# Designing a minibinder against a RimI-like enzyme from Massilia

The target was a ribosomal protein S18 acetylase RimI-like enzyme from Massilia, and the binder was a helical minibinder of 91 residues.

Target sequence: MPISLRPMLPTDLEAALRIQAACYPAAMQEPAAVVASRIAAAHGTCLVGLHEGVVCGYLFTYQSRLGLVTDLNAPFAVSDQPDTLYLHDLAIEACALGRGMGRALVDDALRRAHTLGLAHAALVSVQDSERFWHALGWRAASTQCAGLQTYPPGALYMVRTPA

Starting binder sequence: SRERLRELVEELKELINEYGFTEEDLELLKEYLTEAAKKRGGGEEAEVAVLEEAIKVIKEAKKEGAPPPEALARLILKAYELSKALREAEQ

Modelled complex:
């Protein structure tokens, strides 16, 4: 079976934590309670990718405003008047790499942002991922939000239109 | 029983209205209840157990003044902790 995508379900927490553990060193892993709160706060904008019926990737997003950057370690601050889909964390297990899952998750998130009427999508890239995001149509943009300063040097705020 | 299930559904509906769940919050709660009951094996007994737990968690969160997404996060976390404990017992 090729890959498939769907909205993240509340019962996907276990899979999300497994993927996080496979993709990040322990110091960068968020506790189960924090990840549960991200699922609940996103109101259905988070996605999972499946390979052979098994969840092997995720994309955490939330509705925000252009120019806002969540501090690296802060909970989501969902905007009451959103115009931007913020992409917080994209992770894919090694066994599912090379199948286009990352691009598929991002493309699906953009389609959903368009359906929601959001004018923008945004993220913070580390310097070595800028080429990946640029190839997908993101471009560096300015922000004066203090949250960007919580990221390692070389982090870039990047934006594109959903459509 | 079916009577107990109906009582719990009505209680949950009243609680949701009082708590101010948005449409998005309600959609997530419905997904949780469906998946959690399925993980317990389905059927009336599983549905009753899931509803009793959901009502308890939501009432506590509301009493504490927490917003609906926090109540939902607590439910999600409890389901994960139960699943993890059961998996560990099977090893």
């Amino acid at each position: 079976m090729p890959i498939s995508l769907r909205p993240m379900l509340p019962t996907d927490l276990e899979a999300a934590l497994r993927i996080q553990a496979a993709c990040y060193p322990a110091a960068m892993q968020e506790p189960a309670a924090v990840v549960a709160s991200r699922i609940a706060a996103a109101h259905g904008t988070c996605l999972v990718g499946l390979h052979e019926g098994v969840v092997c990737g995720y994309l955490f997003t939330y509705q925000s405003r252009l120019g806002l950057v969540t501090d690296l370690n802060a909970p989501f601050a969902v905007s009451d008047q959103p115009d931007t889909l913020y992409l917080h964390d994209l992770a894919i297990e090694a066994c599912a790499l090379g199948r286009g899952m990352g691009r598929a998750l991002v493309d699906d998130a953009l389609r959903r942002a368009h359906t929601l009427g959001l004018a923008h999508a945004a993220l913070v890239s580390v310097q070595d991922s800028e080429r990946f995001w640029h190839a997908l149509g993101w471009r560096a943009a300015s922000t004066q939000c203090a949250g960007l300063q919580t990221y390692p040097p070389g982090a870039l705020y990047m934006v594109r239109t959903p459509a | 029983s079916r009577e107990r299930l109906r009582e719990l559904v009505e209680e949950l509906k009243e609680l949701i209205n009082e708590y101010g769940f948005t449409e998005e919050d309600l959609e997530l709660l419905k997904e949780y209840l469906t998946e959690a009951a399925k993980k317990r094996g389905g059927g009336e007994e599983a549905e009753v157990a899931v509803l009793e737990e959901a009502i308890k968690v939501i009432k506590e969160a509301k009493k504490e003044g927490a917003p609906p997404p926090e109540a939902l996060a607590r439910l999600i976390l409890k389901a994960y902790e139960l699943s993890k404990a059961l998996r560990e017992a099977e090893q």

All structures and binding outcomes here were computed, and none was measured experimentally.

The target's site comprised a helical stretch bearing Pro10, Thr11, Leu13, Glu14 and Leu17, another bearing Ala32, Ala33, Ala36, Ser37, Ile39 and Ala40, and the loop residues Met8, Leu9 and His43. The binder's helix 2 ran from target His43 past Pro10 to Thr11, while its helix 4 lay across both helical stretches.

Each trial made one replacement in the incumbent, the best design so far, and was judged against it.

## 1. Ala49 to Glu

The predicted effect of Ala49 to Glu on binding was negligible, and the starting design remained the incumbent. This position lay on binder helix 3, where neither side chain made a lasting contact with the target. The added charge probably had nothing there to act on.

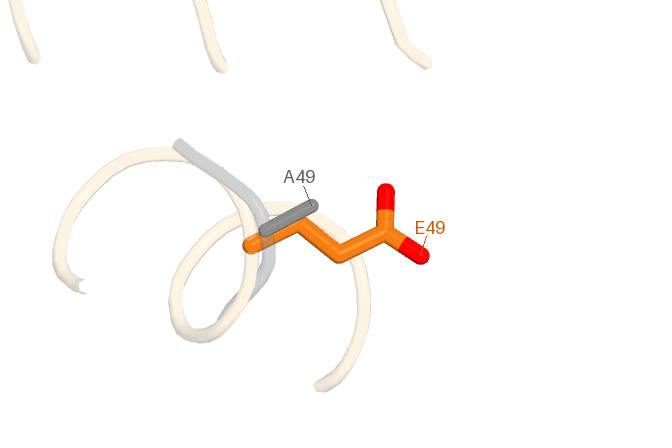
Binder Ala49 to Glu, with the old side chain gray and the new one orange; target residues, blue in close-ups, are too distant to appear here. Only one of the repeated predictions is pictured each time, with dashes for its possible hydrogen bonds; some don't hold up in repeat predictions, and the text doesn't count them.

## 2. Ala36 to Glu

According to the structural model, changing binder Ala36 to Glu decreased binding, so it was dropped. Either residue on helix 2 only grazed target Thr11. Elsewhere, however, binder Leu28 and Glu31 lost their packing against target Pro10, and binder Lys39 came away from Thr11. The larger, charged side chain may have disturbed how the whole helix sat.

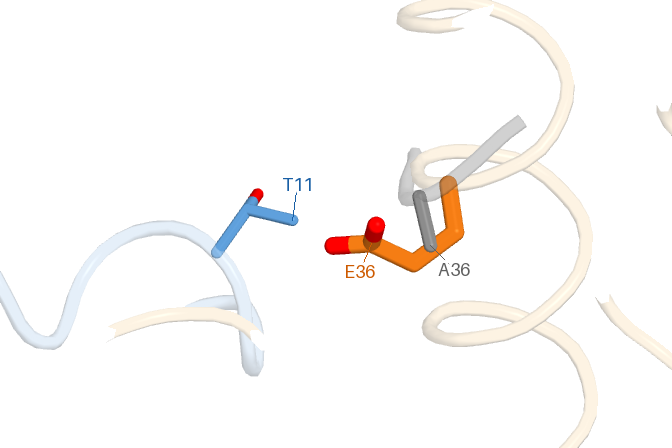
Binder Ala36 to Glu, beside target Thr11.

## 3. Ala73 to Ile

With Ala73 to Ile, the binder was expected to bind far less avidly, and alanine stayed. On helix 4, Ala73 had rested against target Ser37; with isoleucine, the binder could not be placed reliably on the target. A likely reason is that the helices approached too closely here to admit a bulky, branched side chain.

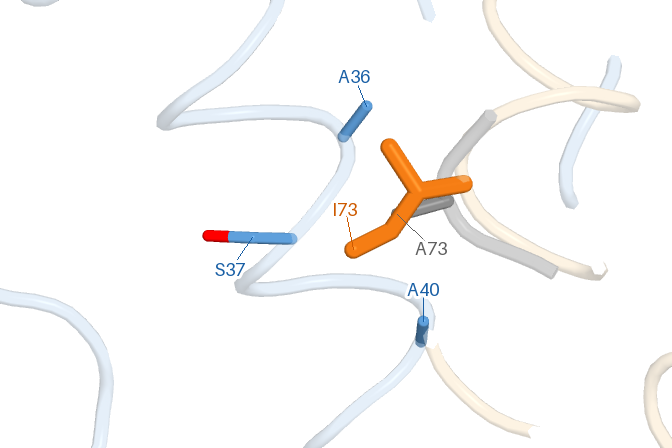
Binder Ala73 to Ile, with target Ala36, Ser37 and Ala40.

## 4. Asp25 to Glu

The computed effect of Asp25 to Glu on binding was favorable, and this design became the incumbent. Asp25, on helix 2, had formed a hydrogen bond to target His43, whereas glutamate, with the same charge and one more methylene, made no persistent target contact. The contacts did not explain the gain, but that hydrogen bond was evidently dispensable.

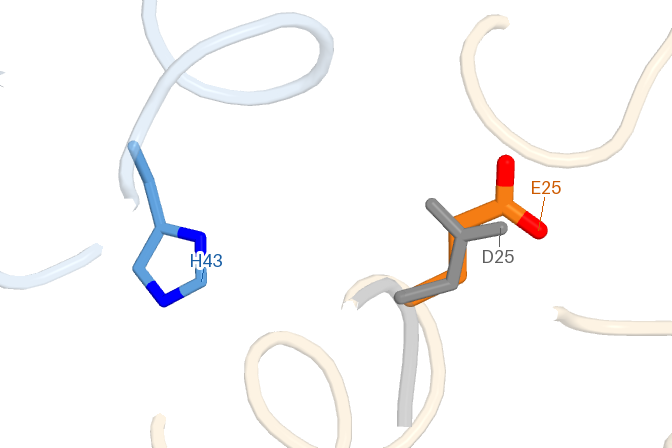
Binder Asp25 to Glu, with target His43.

## 5. Leu77 to Tyr

In the model, Leu77 to Tyr weakened binding, and it was not kept. Both side chains reached from helix 4 to target Ala32 and Ala33, so the contacts alone gave no reason. Those alanines offered a small nonpolar surface, which may have suited leucine better than a large ring with a hydroxyl.

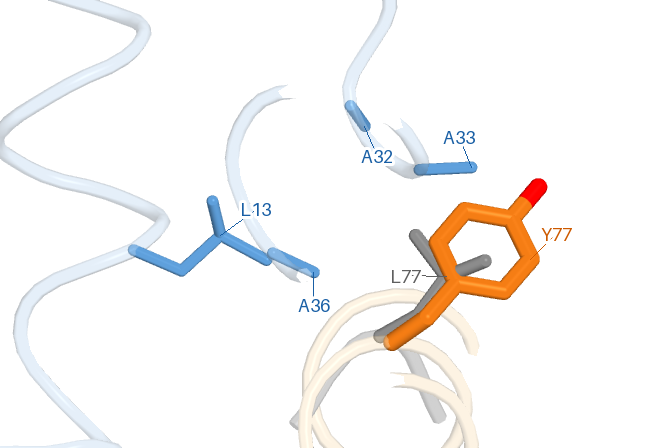
Binder Leu77 to Tyr, with target Leu13, Ala32, Ala33 and Ala36.

## 6. Glu24 to Asn

With Glu24 to Asn, the binder was predicted to hold the target more tightly, and the replacement joined Glu25 in the incumbent. Glu24, on helix 2, had by then only brushed target His43. Asparagine packed against that histidine and formed a hydrogen bond to its backbone. A short, neutral amide can both donate and accept hydrogen bonds, which plausibly suited this loop.

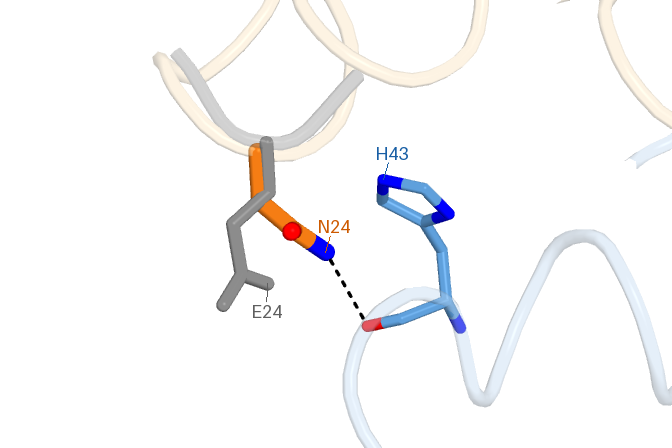
Binder Glu24 to Asn, beside target His43.

## 7. Leu77 to Tyr, with Asn24 present

The predicted effect of Leu77 to Tyr on the new incumbent was again unfavorable, and leucine stayed. As before, tyrosine met the same target residues as leucine, Ala32 and Ala33. The repeat suggested a local mismatch on helix 4 that the change on helix 2 did not relieve.

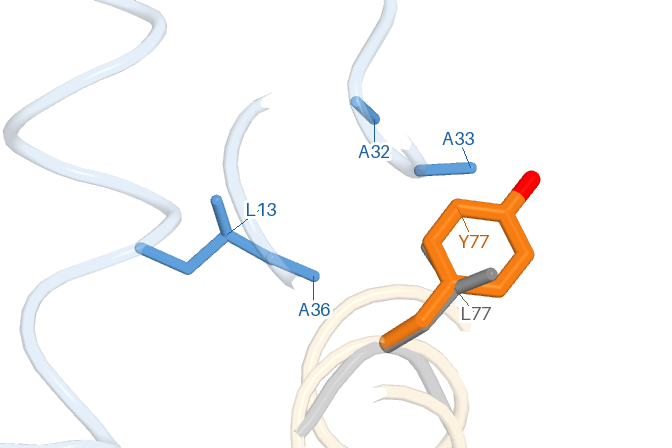
Binder Leu77 to Tyr, near target Leu13, Ala32, Ala33 and Ala36.

## 8. Glu27 to Arg

According to the model, Glu27 to Arg reduced binding, so it was set aside. Glu27, on helix 2, had made only glancing contact with target His43, and arginine skimmed both His43 and Gly44. Meanwhile, binder Asn24 lost its hydrogen bond to the His43 backbone. The long, positive side chain may have unsettled this neighbor one helical turn away.

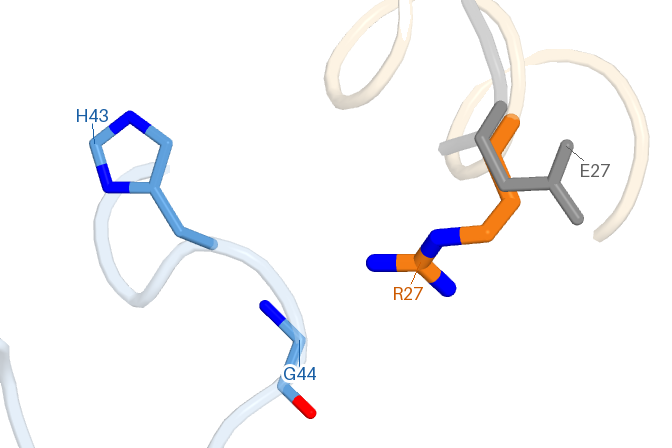
Binder Glu27 to Arg, with target His43 and Gly44.

## 9. Tyr80 to Ile

With Tyr80 to Ile, predicted binding fell sharply, and the incumbent stood. The tyrosine on helix 4 had spread across target Leu13, Glu14, Leu17 and Ala32, while the isoleucine variant yielded no trustworthy bound arrangement. Isoleucine is hydrophobic, but it probably lacked the reach and broad face needed to bridge the two helical stretches.

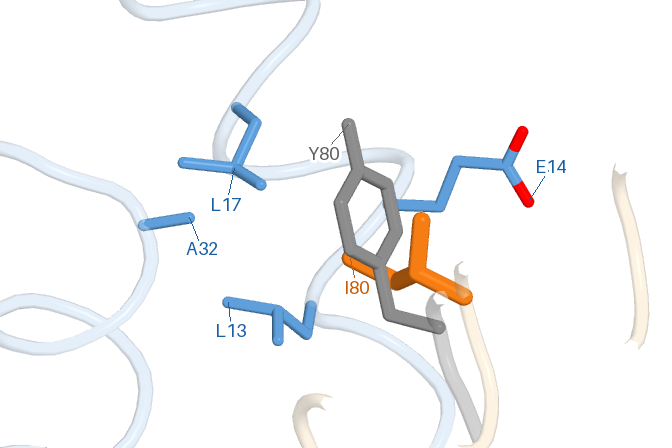
Binder Tyr80 to Ile, with target Leu13, Glu14, Leu17 and Ala32.

## 10. Glu31 to Val

The computed effect of Glu31 to Val on binding was about neutral, and glutamate was retained. Both residues on helix 2 leaned against target Pro10, suggesting that this contact needed no charge. Binder Asn24 lost its packing against target His43, though not its hydrogen bond, at no evident net cost.

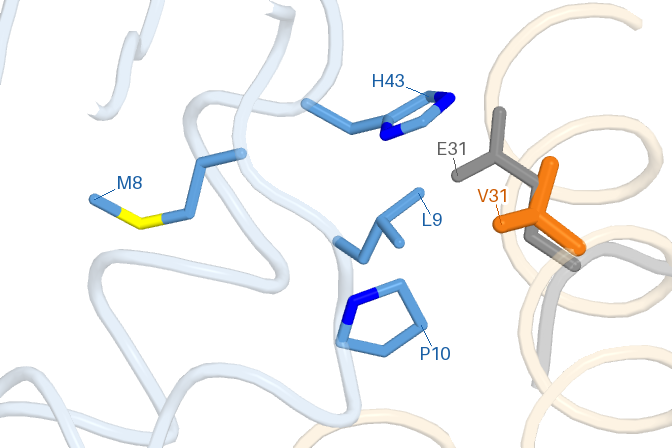
Binder Glu31 to Val, with target Met8, Leu9, Pro10 and His43.

## 11. Glu27 to Thr

In the structural model, Glu27 to Thr left binding essentially unaffected, and it was not adopted. Like glutamate, threonine on helix 2 scarcely reached target His43. Unlike arginine, it spared the hydrogen bond from binder Asn24, which may explain why it was tolerated.

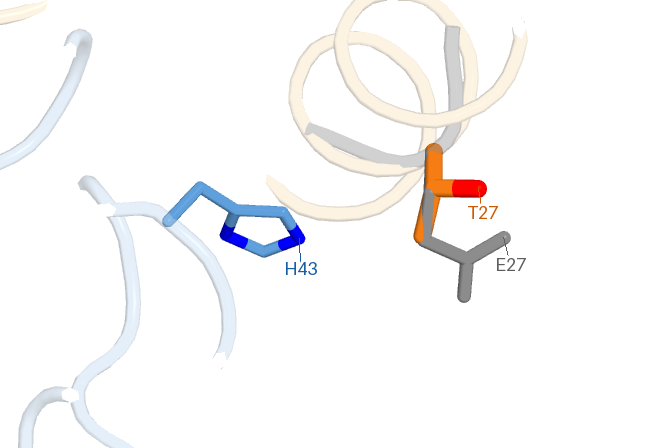
Binder Glu27 to Thr, beside target His43.

## 12. Leu28 to Gly

With Leu28 to Gly, the binder was expected to bind less avidly, so leucine remained. From helix 2, Leu28 had nestled against target Pro10, Ala40 and His43; glycine merely grazed Pro10 and His43. New packing of binder Glu31 against target His43, and binder Leu72 against target Ala40, did not compensate. Glycine probably left a gap, and it also tends to destabilize helices.

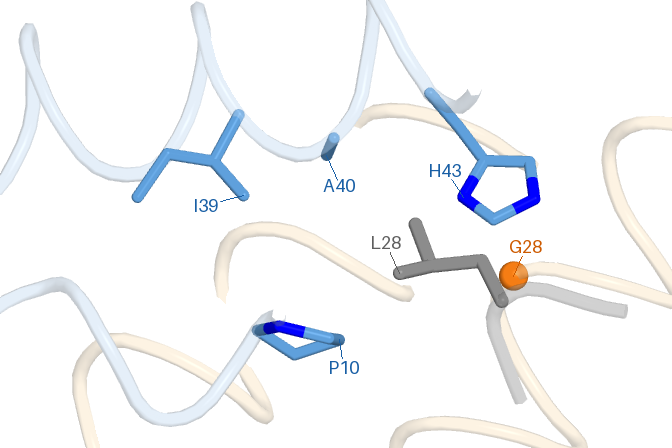
Binder Leu28 to Gly, with target Pro10, Ile39, Ala40 and His43.

## 13. Leu77 to Ile

The predicted effect of Leu77 to Ile on binding was unfavorable, and it was discarded. Isoleucine kept the helix 4 contacts with target Ala32 and Ala33, and both it and binder Ala73 gained contact with target Ala36. Extra contact therefore did not guarantee a better fit. Taken with the tyrosine trials, this suggested that leucine's particular shape mattered.

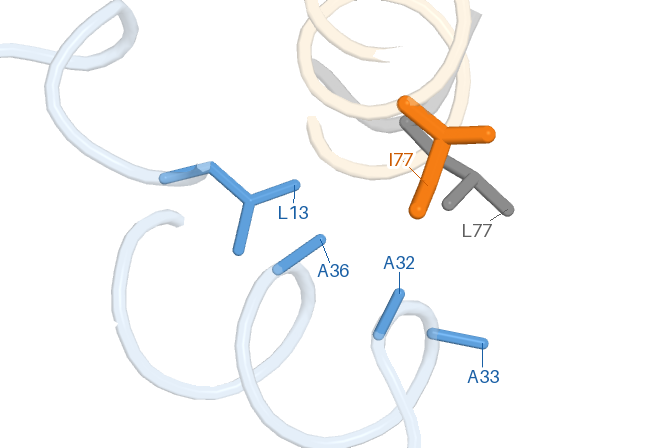
Binder Leu77 to Ile, with target Leu13, Ala32, Ala33 and Ala36.

## 14. Ile76 to Met

According to the model, Ile76 to Met greatly decreased binding, and isoleucine stayed. Ile76, on helix 4, had sat among target Pro10, Leu13, Ala36, Ile39 and Ala40. Methionine kept all but Leu13, and binder Ala73 gained contact with target Ala36.

Contacts on binder helix 2 changed too: Asn24 lost its hydrogen bond to the backbone of target His43, Leu28 lost its packing on that histidine, and Glu31 traded target Pro10 for Leu9. The longer, flexible methionine may have altered the seating of both helices.

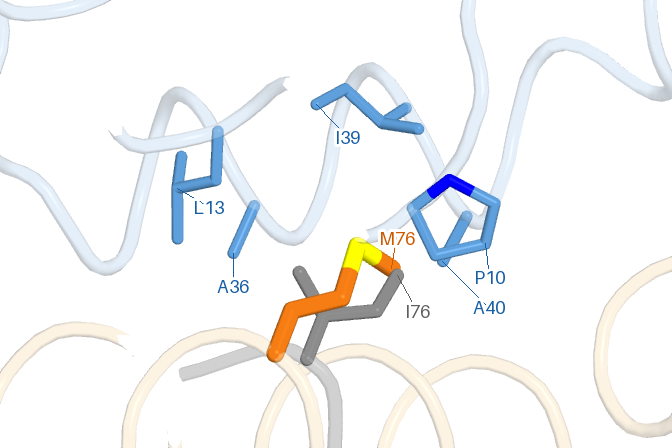
Binder Ile76 to Met, among target Pro10, Leu13, Ala36, Ile39 and Ala40.

## 15. Ile76 to Val

With Ile76 to Val, the binder was predicted to bind more weakly, and the incumbent was unchanged. Valine, one carbon smaller, still touched target Pro10, Leu13 and Ala36 but no longer packed against Ile39 or Ala40. Binder Asn24 also lost its hydrogen bond to the backbone of target His43. Valine apparently underfilled a hydrophobic patch that isoleucine matched.

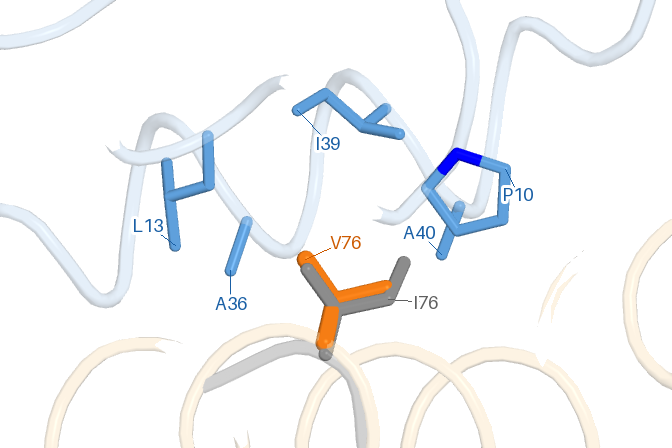
Binder Ile76 to Val, among target Pro10, Leu13, Ala36, Ile39 and Ala40.

## 16. Pro69 to Thr

The computed effect of Pro69 to Thr on binding was favorable, and this design became the incumbent. Near the start of helix 4, both residues made only faint contact with target Ala40, leaving the gain unexplained by that contact. Removing proline's backbone constraint may have let the binder settle differently.

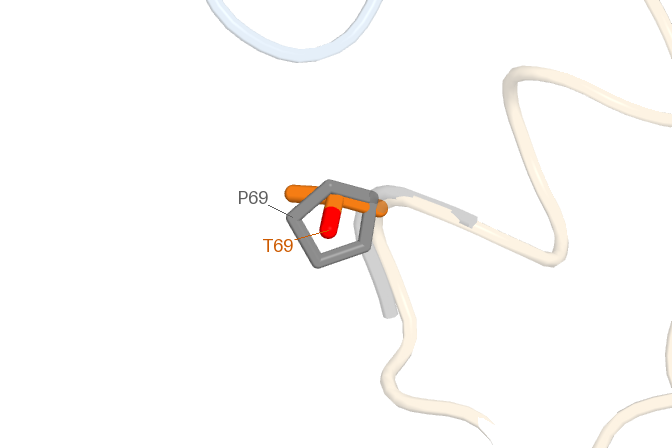
Binder Pro69 to Thr, with no target residue near enough to be drawn.

## The resulting design

The best design combined Glu24 to Asn, Asp25 to Glu and Pro69 to Thr. It was predicted to bind far better than the starting design, with a confidently modelled interface.

Final binder sequence: SRERLRELVEELKELINEYGFTENELELLKEYLTEAAKKRGGGEEAEVAVLEEAIKVIKEAKKEGAPPTEALARLILKAYELSKALREAEQ

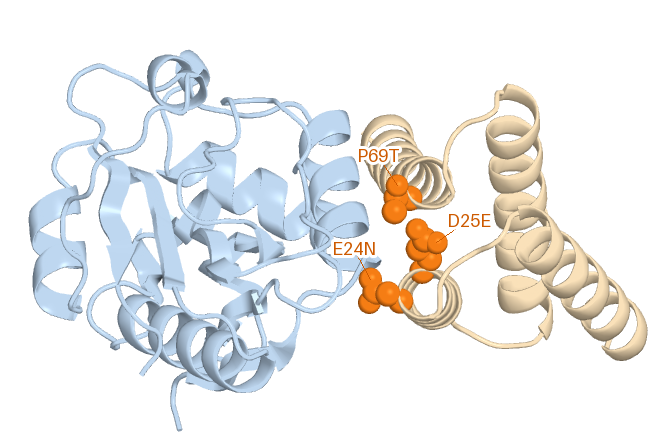
The whole final complex, with the target pale blue, the binder pale orange and the side chains that differ from the start as orange spheres.

## What this target wants from a binder

The predictions favored a closely fitted, largely hydrophobic face on binder helix 4: small Ala73 against target Ser37, branched Ile76 in the nonpolar patch, Leu77 over target Ala32 and Ala33, and aromatic Tyr80 bridging the helical stretches. Binder Arg87 added a salt bridge to target Glu14, though no trial tested its value.

On binder helix 2, they favored hydrophobic Leu28 and the short amide of Asn24, which in the final model formed hydrogen bonds to both the backbone and side chain of target His43. Binder Glu31 also bonded to that histidine by the end, although valine had earlier been tolerated in its place. Binder Tyr32, Glu35 and Lys39 covered target Leu9 to Thr11 but were never varied. Binder Glu25 and Thr69 were favored despite little or no target contact.

The predictions argued against bulk at binder position 73, smaller side chains at 28, 76 or 80, and even conservative changes of shape at 76 or 77. They also disfavored glutamate at binder position 36 and arginine at 27, peripheral replacements that came with lost contacts elsewhere.